# Substitutions in a nanobody designed against a DUF2622 domain-containing protein

The target is a DUF2622 domain-containing protein from Erwiniaceae.

Target sequence: MADFTVRVELHDATSQDYENLHQVMTSSGFQRSIISTEGIRYNLPEAEYDFSSESLGLESVLDKAIALVNSITNNRSIFITQSKGRMWVGLKKSA

Starting nanobody, numbered sequentially along the chain: EVQLVESGGGLVQAGGSLRLSCVASGIPVSADAWAWYRQPPGNERDWVATIVGDRTGYADSVKGRFTVSRDNAKNTLYLQMNSLEPEDTATYYCWDVNLAIWGQGTLVTVSS

Modelled complex:
Amino acid sequence: MADFTVRVELHDATSQDYENLHQVMTSSGFQRSIISTEGIRYNLPEAEYDFSSESLGLESVLDKAIALVNSITNNRSIFITQSKGRMWVGLKKSA
Amino acid sequence: EVQLVESGGGLVQAGGSLRLSCVASGIPVSADAWAWYRQPPGNERDWVATIVGDRTGYADSVKGRFTVSRDNAKNTLYLQMNSLEPEDTATYYCWDVNLAIWGQGTLVTVSS
């Protein structure tokens, strides 16, 4: 099982563009939240996503993100990391 | 088992048109996000177009010339390519974004 953190920044974008982005990303398995070791779900920062796979590597996950984000706009930045661990402060618990 | 078969490639003169087809089996084309990628000779695979629900997106280099669509009854994804240029020469691949599954590709050669 590999975990990936994906950060997307849309340039010159509206609130609606980000809402559309969230819809297409979550439809393909990119989660806007993360579960702690205690089983509590926290919301990730804006346009940051968690993705997990038993079979996909870094390049394939980037290709997925590119295809989805580019359906919203080509004027964007995408950054992806295969994570070894995650820690945070100040994230809100999901409702 | 999911399979994707691209067809419709070939040799065409600059300014011409081609329609590529991607026939899917094992999944309905209506259910997932789909993309077309292309790999020019000796280069990396580049994103061309995406269709997700009713939303479509295109690379700047093809916007206005290429149109992605799907026919749910035939379970087929299409890429209509108009006003072709030599720079469009590549092997074109359809791709199920959700499953990350590639077809075998279809070669498009645009001569000047």

All structures and binding effects described here come from computation, not from experiment.

## R55F

With R55F in CDR2, the modelled interface improves over the starting design. The arginine lies against target residues N20, S71 and I72. The phenylalanine keeps N20 and I72, leaves S71 and reaches Q23 and V24. An aromatic ring probably suits the nonpolar surface of V24 and I72 better than a charged side chain does. The gain comes even though the binder's Y37 loses a hydrogen bond to the backbone of target D63, and its W47 loses contact with target I66 and A67. This mutant becomes the running best.

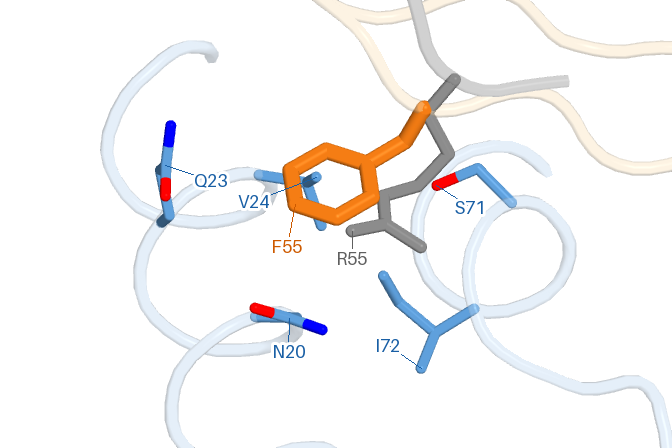
R55F near target N20, Q23, V24, S71 and I72, with the old side chain in gray, the new one in orange and target residues in blue. Here and below, any dashes link polar atoms that lie close in one sampled model; some don't hold up in repeat predictions, and the text doesn't count them.

## V97I

The CDR3 substitution V97I leaves the modelled interface essentially unchanged. Both residues form a backbone hydrogen bond to target K64 and rest against K64, A67 and L68. The site appears to accommodate the extra carbon of isoleucine without offering it a new partner. The running best keeps V97.

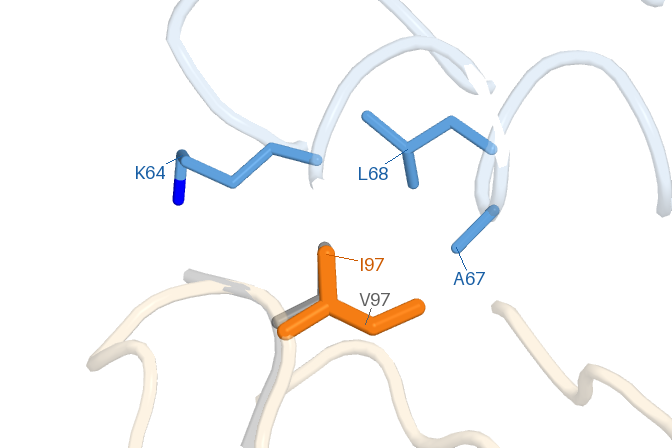
V97I beside target K64, A67 and L68.

## A31S and F55R

Combining A31S in CDR1 with the reversion F55R gives a poorer predicted binder than the running best. Neither alanine nor serine at 31 contacts the target consistently. R55 returns to target S71 and gives up Q23 and V24, while the binder's W47 regains target A67 and its D60 hydrogen-bonds to target N74. Loss of the ring is the likelier cause, given the first mutant, although an effect of A31S cannot be excluded. Neither substitution is kept.

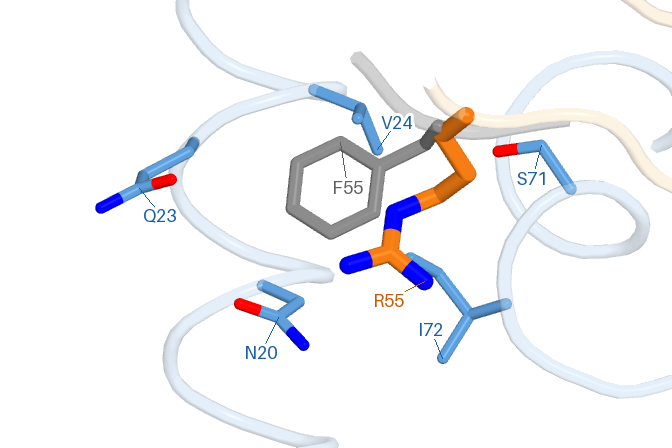
F55R among target N20, Q23, V24, S71 and I72.

## F55H and G57S

When F55H and G57S are made together in CDR2, the modelled interface deteriorates sharply. The mutant cannot be placed reliably on the target, so its contacts are unknown. In the running best, F55 covers target N20, Q23, V24 and I72, and G57 grazes target N70 and S71. Histidine is more polar than phenylalanine, and serine adds a side chain close to a target helix. Either could be responsible, and both are discarded.

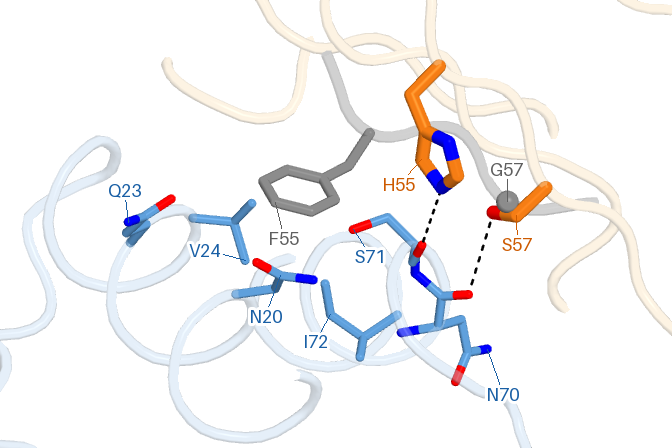
F55H and G57S with target N20, Q23, V24, N70, S71 and I72.

## T50S and G57R

The CDR2 pair T50S and G57R yields a much poorer predicted binder. T50 ordinarily hydrogen-bonds to the backbone of target A67 and sits against A67 and S71. In the mutant, the nanobody docks differently. S50 hydrogen-bonds to target D63, while R57 forms a salt bridge with D63, bonds to the backbone of target E59 and touches L62. These polar contacts belong to a less favorable arrangement, perhaps adopted because arginine cannot fit where glycine was. The running best is unchanged.

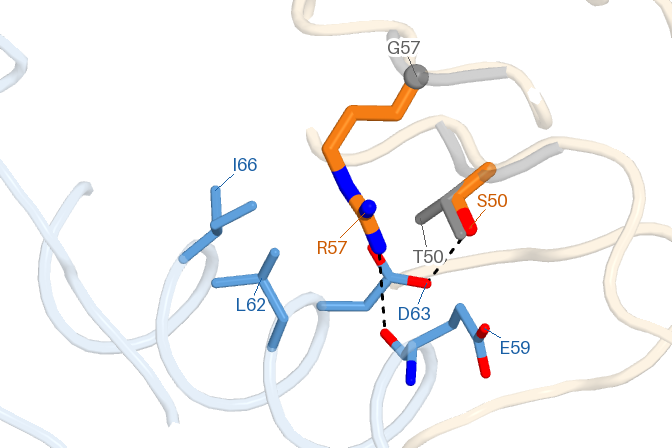
G57R and T50S near target E59, L62, D63 and I66, with the old binder laid onto the new pose.

## N98D and A100D

Introducing N98D and A100D into CDR3 produces a better predicted binder. The contacts do not explain why. Like the asparagine, D98 touches and hydrogen-bonds to target S28, and its backbone bonds to target K64. D100 lies against target L56, as the alanine does. The added negative charge may complement the nearby K64, but no salt bridge is seen, and the benefit cannot be assigned to either aspartate. Both enter the running best.

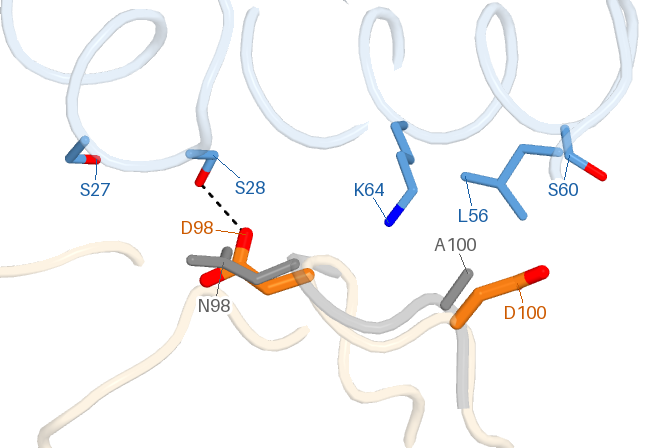
N98D and A100D near target S27, S28, L56, S60 and K64.

## F55R and D100A

Reverting two positions, with F55R and D100A, makes the modelled interface deteriorate markedly. R55 hydrogen-bonds to target N20 and stays against N20 and I72, but no longer reaches Q23 or V24. A100 retains the contact with target L56. Losing both the ring and a negative charge near target K64 could account for the size of the decline, though their shares are unresolved. F55 and D100 remain in the running best.

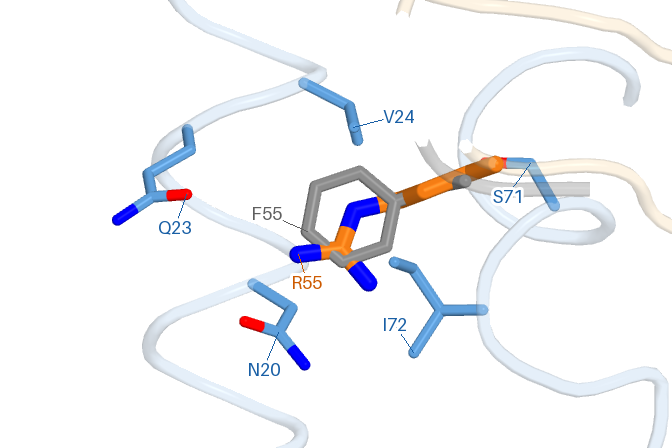
F55R alongside target N20, Q23, V24, S71 and I72.

## G57S

On its own, G57S gives a far poorer predicted binder. Whereas glycine only brushes target N70 and S71, serine hydrogen-bonds to the backbone of N70 and presses against S71, and the binder's V52 also comes to touch S71. The added contacts therefore bring no net benefit. Glycine may allow a close approach to this helix, or a backbone shape, that a side chain disturbs. G57S could thus be enough to explain the earlier result with F55H. The serine is not kept.

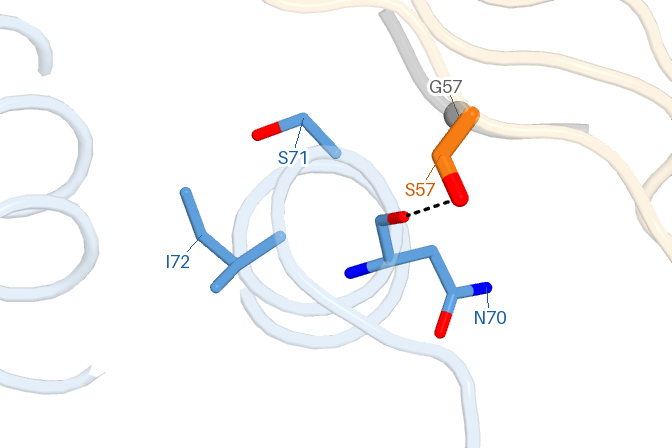
G57S next to target N70, S71 and I72.

## A33E and W95T

With A33E in CDR1 and W95T in CDR3, the modelled interface deteriorates severely. No dependable docking arrangement emerges. In the running best, A33 sits at the margin of target S28 and L68, and W95 lies across target D63, K64 and A67. Threonine would leave much of that helical surface uncovered, while glutamate would bring bulk and charge next to a leucine. The two effects cannot be separated, and the mutant is set aside.

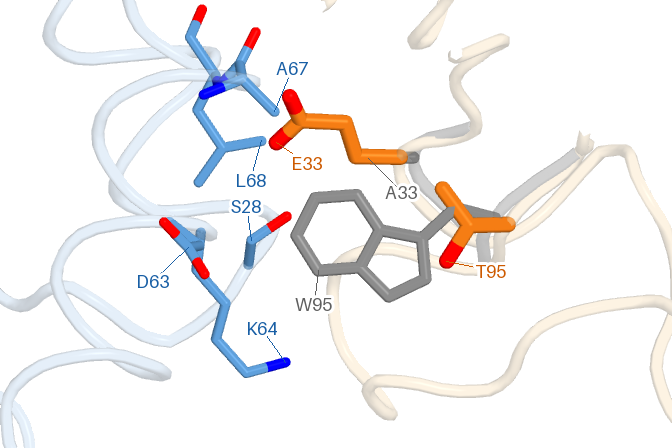
A33E and W95T near target S28, D63, K64, A67 and L68, with the mutant laid onto the earlier design's pose.

## D98W and L99W

The adjacent CDR3 substitutions D98W and L99W make a much poorer predicted binder. W98 rests against target S28 and G29 and keeps the backbone bond to target K64, but the hydrogen bond to S28 is gone. W99, like the leucine, only skims K64, and the binder's V97 loses contact with target A67. The large rings seem to offer little in exchange for a polar bond and a negative charge, and they may distort the loop. Neither is carried forward.

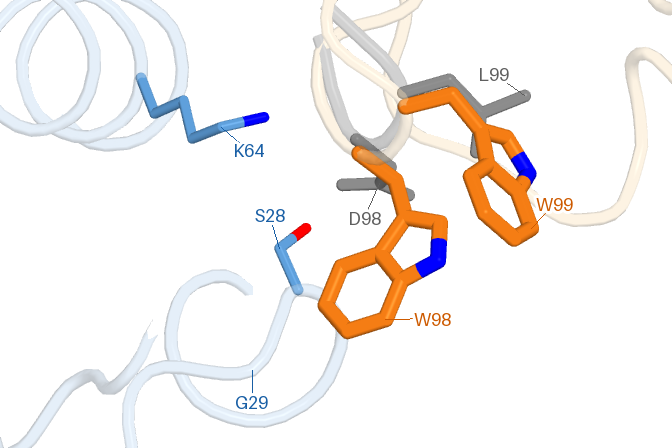
D98W and L99W beside target S28, G29 and K64.

## V52H and T56A

The modelled interface of the mutant carrying V52H and T56A, both in CDR2, deteriorates relative to the running best. H52 preserves the valine's contact with target V24 and adds a hydrogen bond to target S27. Binder position 56 stays only marginally in touch with target S71. These contacts give no clear reason for the decline. A polar ring may suit V24 less well than valine does, or the threonine may help shape the loop. Both original residues stay.

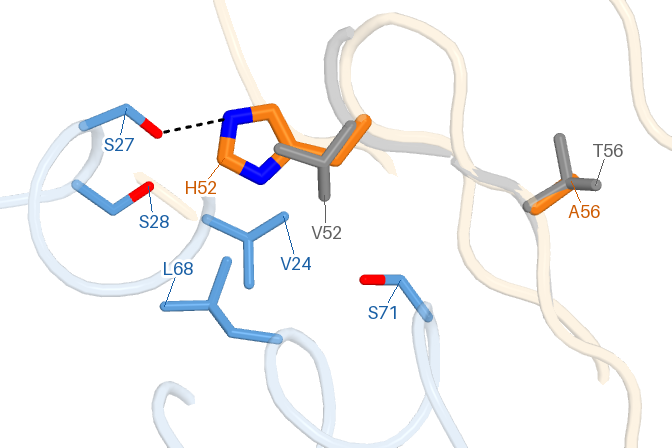
V52H and T56A with target V24, S27, S28, L68 and S71.

## F55G and D98H

Pairing F55G with D98H results in a substantially poorer predicted binder. Glycine abandons the ring's contacts with target N20, Q23, V24 and I72 and just grazes S71, which the binder's V52 now touches as well. H98 keeps the backbone bond to target K64 but neither touches nor bonds to target S28. Because CDR2 and CDR3 both lose contacts, each substitution plausibly contributes. The running best stands.

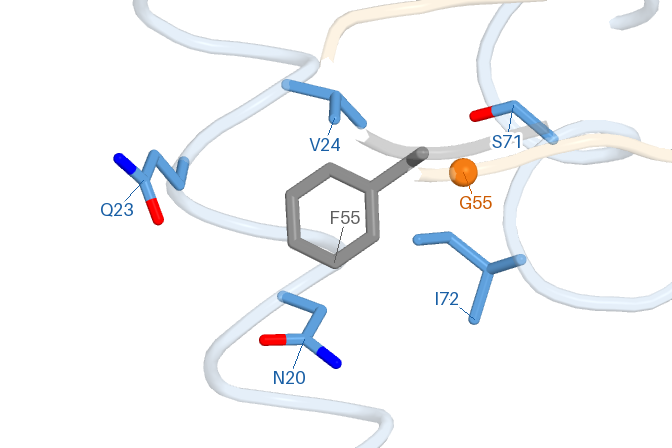
F55G near target N20, Q23, V24, S71 and I72.

## V97Y and D100Q

After V97Y and D100Q in CDR3, the modelled interface deteriorates greatly. The position of the nanobody on the target becomes uncertain. The site formed by target K64, A67 and L68 accepts valine or isoleucine, but tyrosine may be too large for it. Glutamine also removes the negative charge beside target L56. Neither explanation is tested separately, and both substitutions are dropped.

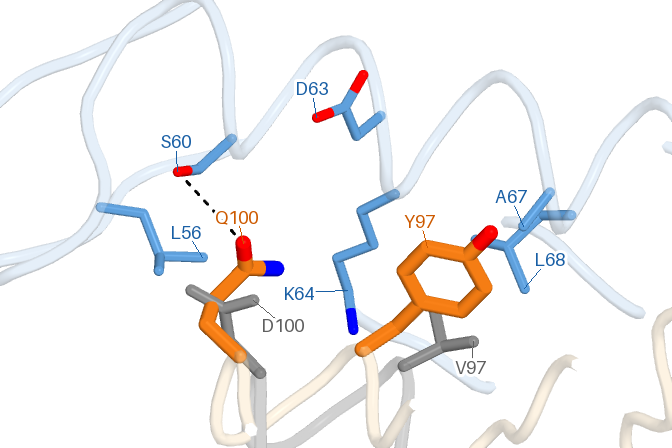
V97Y and D100Q among target L56, S60, D63, K64, A67 and L68.

## W34L and V97I

When W34L in CDR1 accompanies V97I, the modelled interface improves. The contacts leave this unexplained. Position 34 has no persistent target partner in either form, I97 reproduces the valine's interactions with target K64, A67 and L68, and the binder's D100 loses contact with target L56. V97I alone is neutral in an earlier background, which hints that W34L acts indirectly, perhaps through the nanobody's internal packing. However, W34L is not tested alone, and isoleucine could behave differently beside the two aspartates. The double mutant becomes the running best.

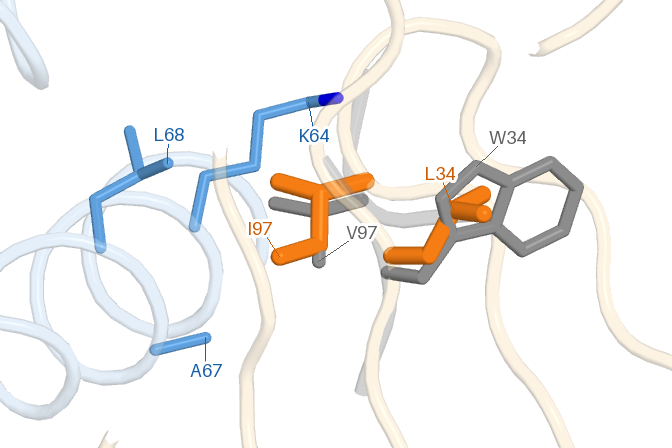
V97I and W34L, with target K64, A67 and L68.

## G57A

The single substitution G57A gives a far poorer predicted binder. The new methyl group presses against target S71, where glycine makes only glancing contact with N70 and S71. Alanine has no hydroxyl, so the similar result with serine is unlikely to stem from polarity alone. Even the smallest side chain appears to crowd the helix or strain the binder's backbone. G57 is retained.

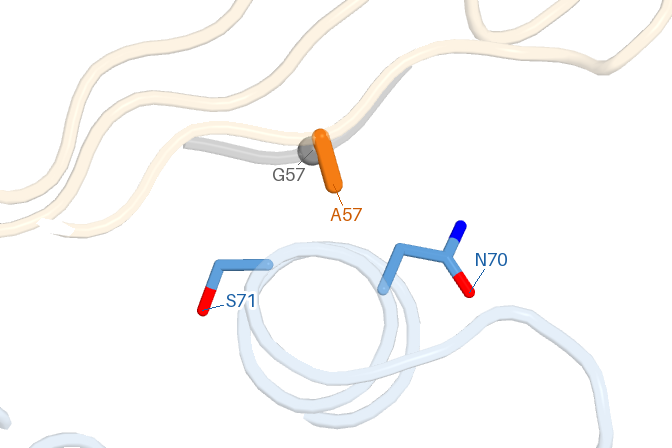
G57A beside target N70 and S71.

## T50Y

With T50Y, the modelled interface deteriorates drastically. The mutant has no trustworthy placement on the target. Threonine fits closely against target A67 and S71 while hydrogen-bonding to the A67 backbone. Tyrosine also carries a hydroxyl, but at the end of a long, rigid side chain that probably cannot fit this space or make the same bond. The running best keeps T50.

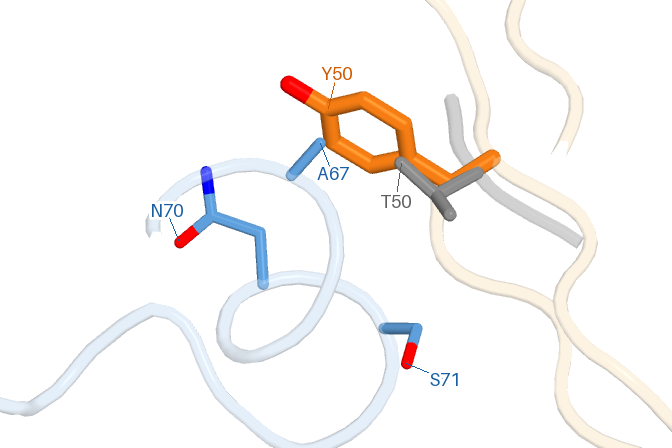
T50Y near target A67, N70 and S71.

## F55M

F55M makes the nanobody a poorer predicted binder. In the current running best, F55 touches target N20, V24 and I72, whereas methionine reaches N20 and V24 but not I72. Nonpolar character alone therefore seems insufficient. The broad, rigid ring may be better able to span the two helices that carry V24 and I72. Methionine is not adopted.

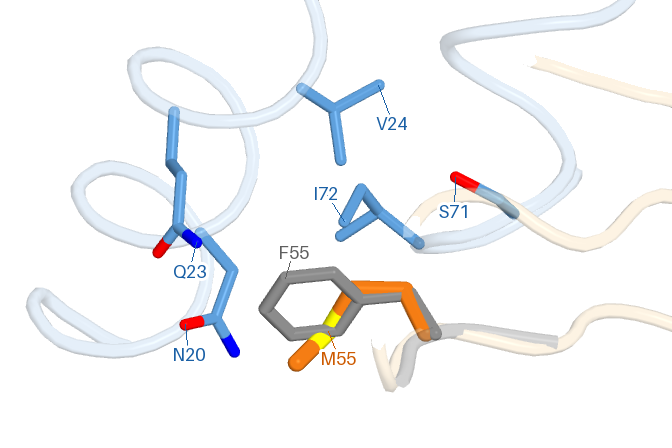
F55M with target N20, Q23, V24, S71 and I72.

## F55R

When F55R is applied alone to the running best, the modelled interface deteriorates. Arginine hydrogen-bonds to target N20 and lies against N20, S71 and I72, but loses V24. It thus lacks one of the ring's nonpolar partners, just as methionine lacks the other. The hydrogen bond apparently does not compensate, and F55 stays.

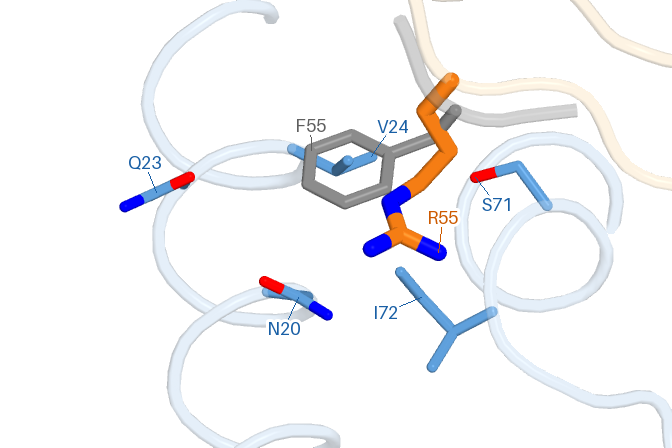
F55R beside target N20, Q23, V24, S71 and I72.

## The resulting design and what the target favors

The best design overall carries W34L, R55F, V97I, N98D and A100D. It is a far better predicted binder than the starting nanobody, and its interface is modelled with confidence.

Final sequence: EVQLVESGGGLVQAGGSLRLSCVASGIPVSADALAWYRQPPGNERDWVATIVGDFTGYADSVKGRFTVSRDNAKNTLYLQMNSLEPEDTATYYCWDIDLDIWGQGTLVTVSS

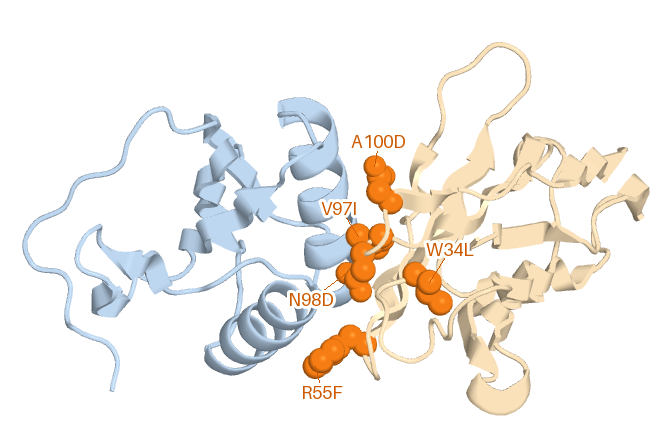
The whole final complex, with the target in pale blue, the binder in pale orange and side chains that differ from the start as orange spheres.

The predictions favor a binder that fits closely across two target helices, one bearing N20, V24 and S28 and the other running from D63 to I72. In CDR2, phenylalanine is the preferred residue at 55, where it spans target V24 and I72, and V52 adds nonpolar contact with V24. Position 50 suits a compact hydrogen-bonding residue, with threonine reaching the backbone of target A67. Position 57 favors glycine, which has no side chain to crowd target S71.

In CDR3, W95 covers target D63 and K64, and valine or isoleucine at 97 fits against target K64, A67 and L68. A small polar residue at 98 maintains the hydrogen bond to target S28. Aspartates at 98 and 100 are favored as a pair, as is L34 together with I97, although direct contacts explain neither gain. From the framework, W47 touches target N70 and D60 hydrogen-bonds to target N74.

The clearest changes to avoid, by these predictions, are a side chain at binder position 57, tyrosine at 50, and arginine or methionine in place of F55. Large rings at 97 to 99, histidine at 52, glutamate at 33 and threonine at 95 are also suspect, but the evidence comes only from double mutants. An added hydrogen bond or salt bridge is not expected to help if it comes at the cost of this close fit.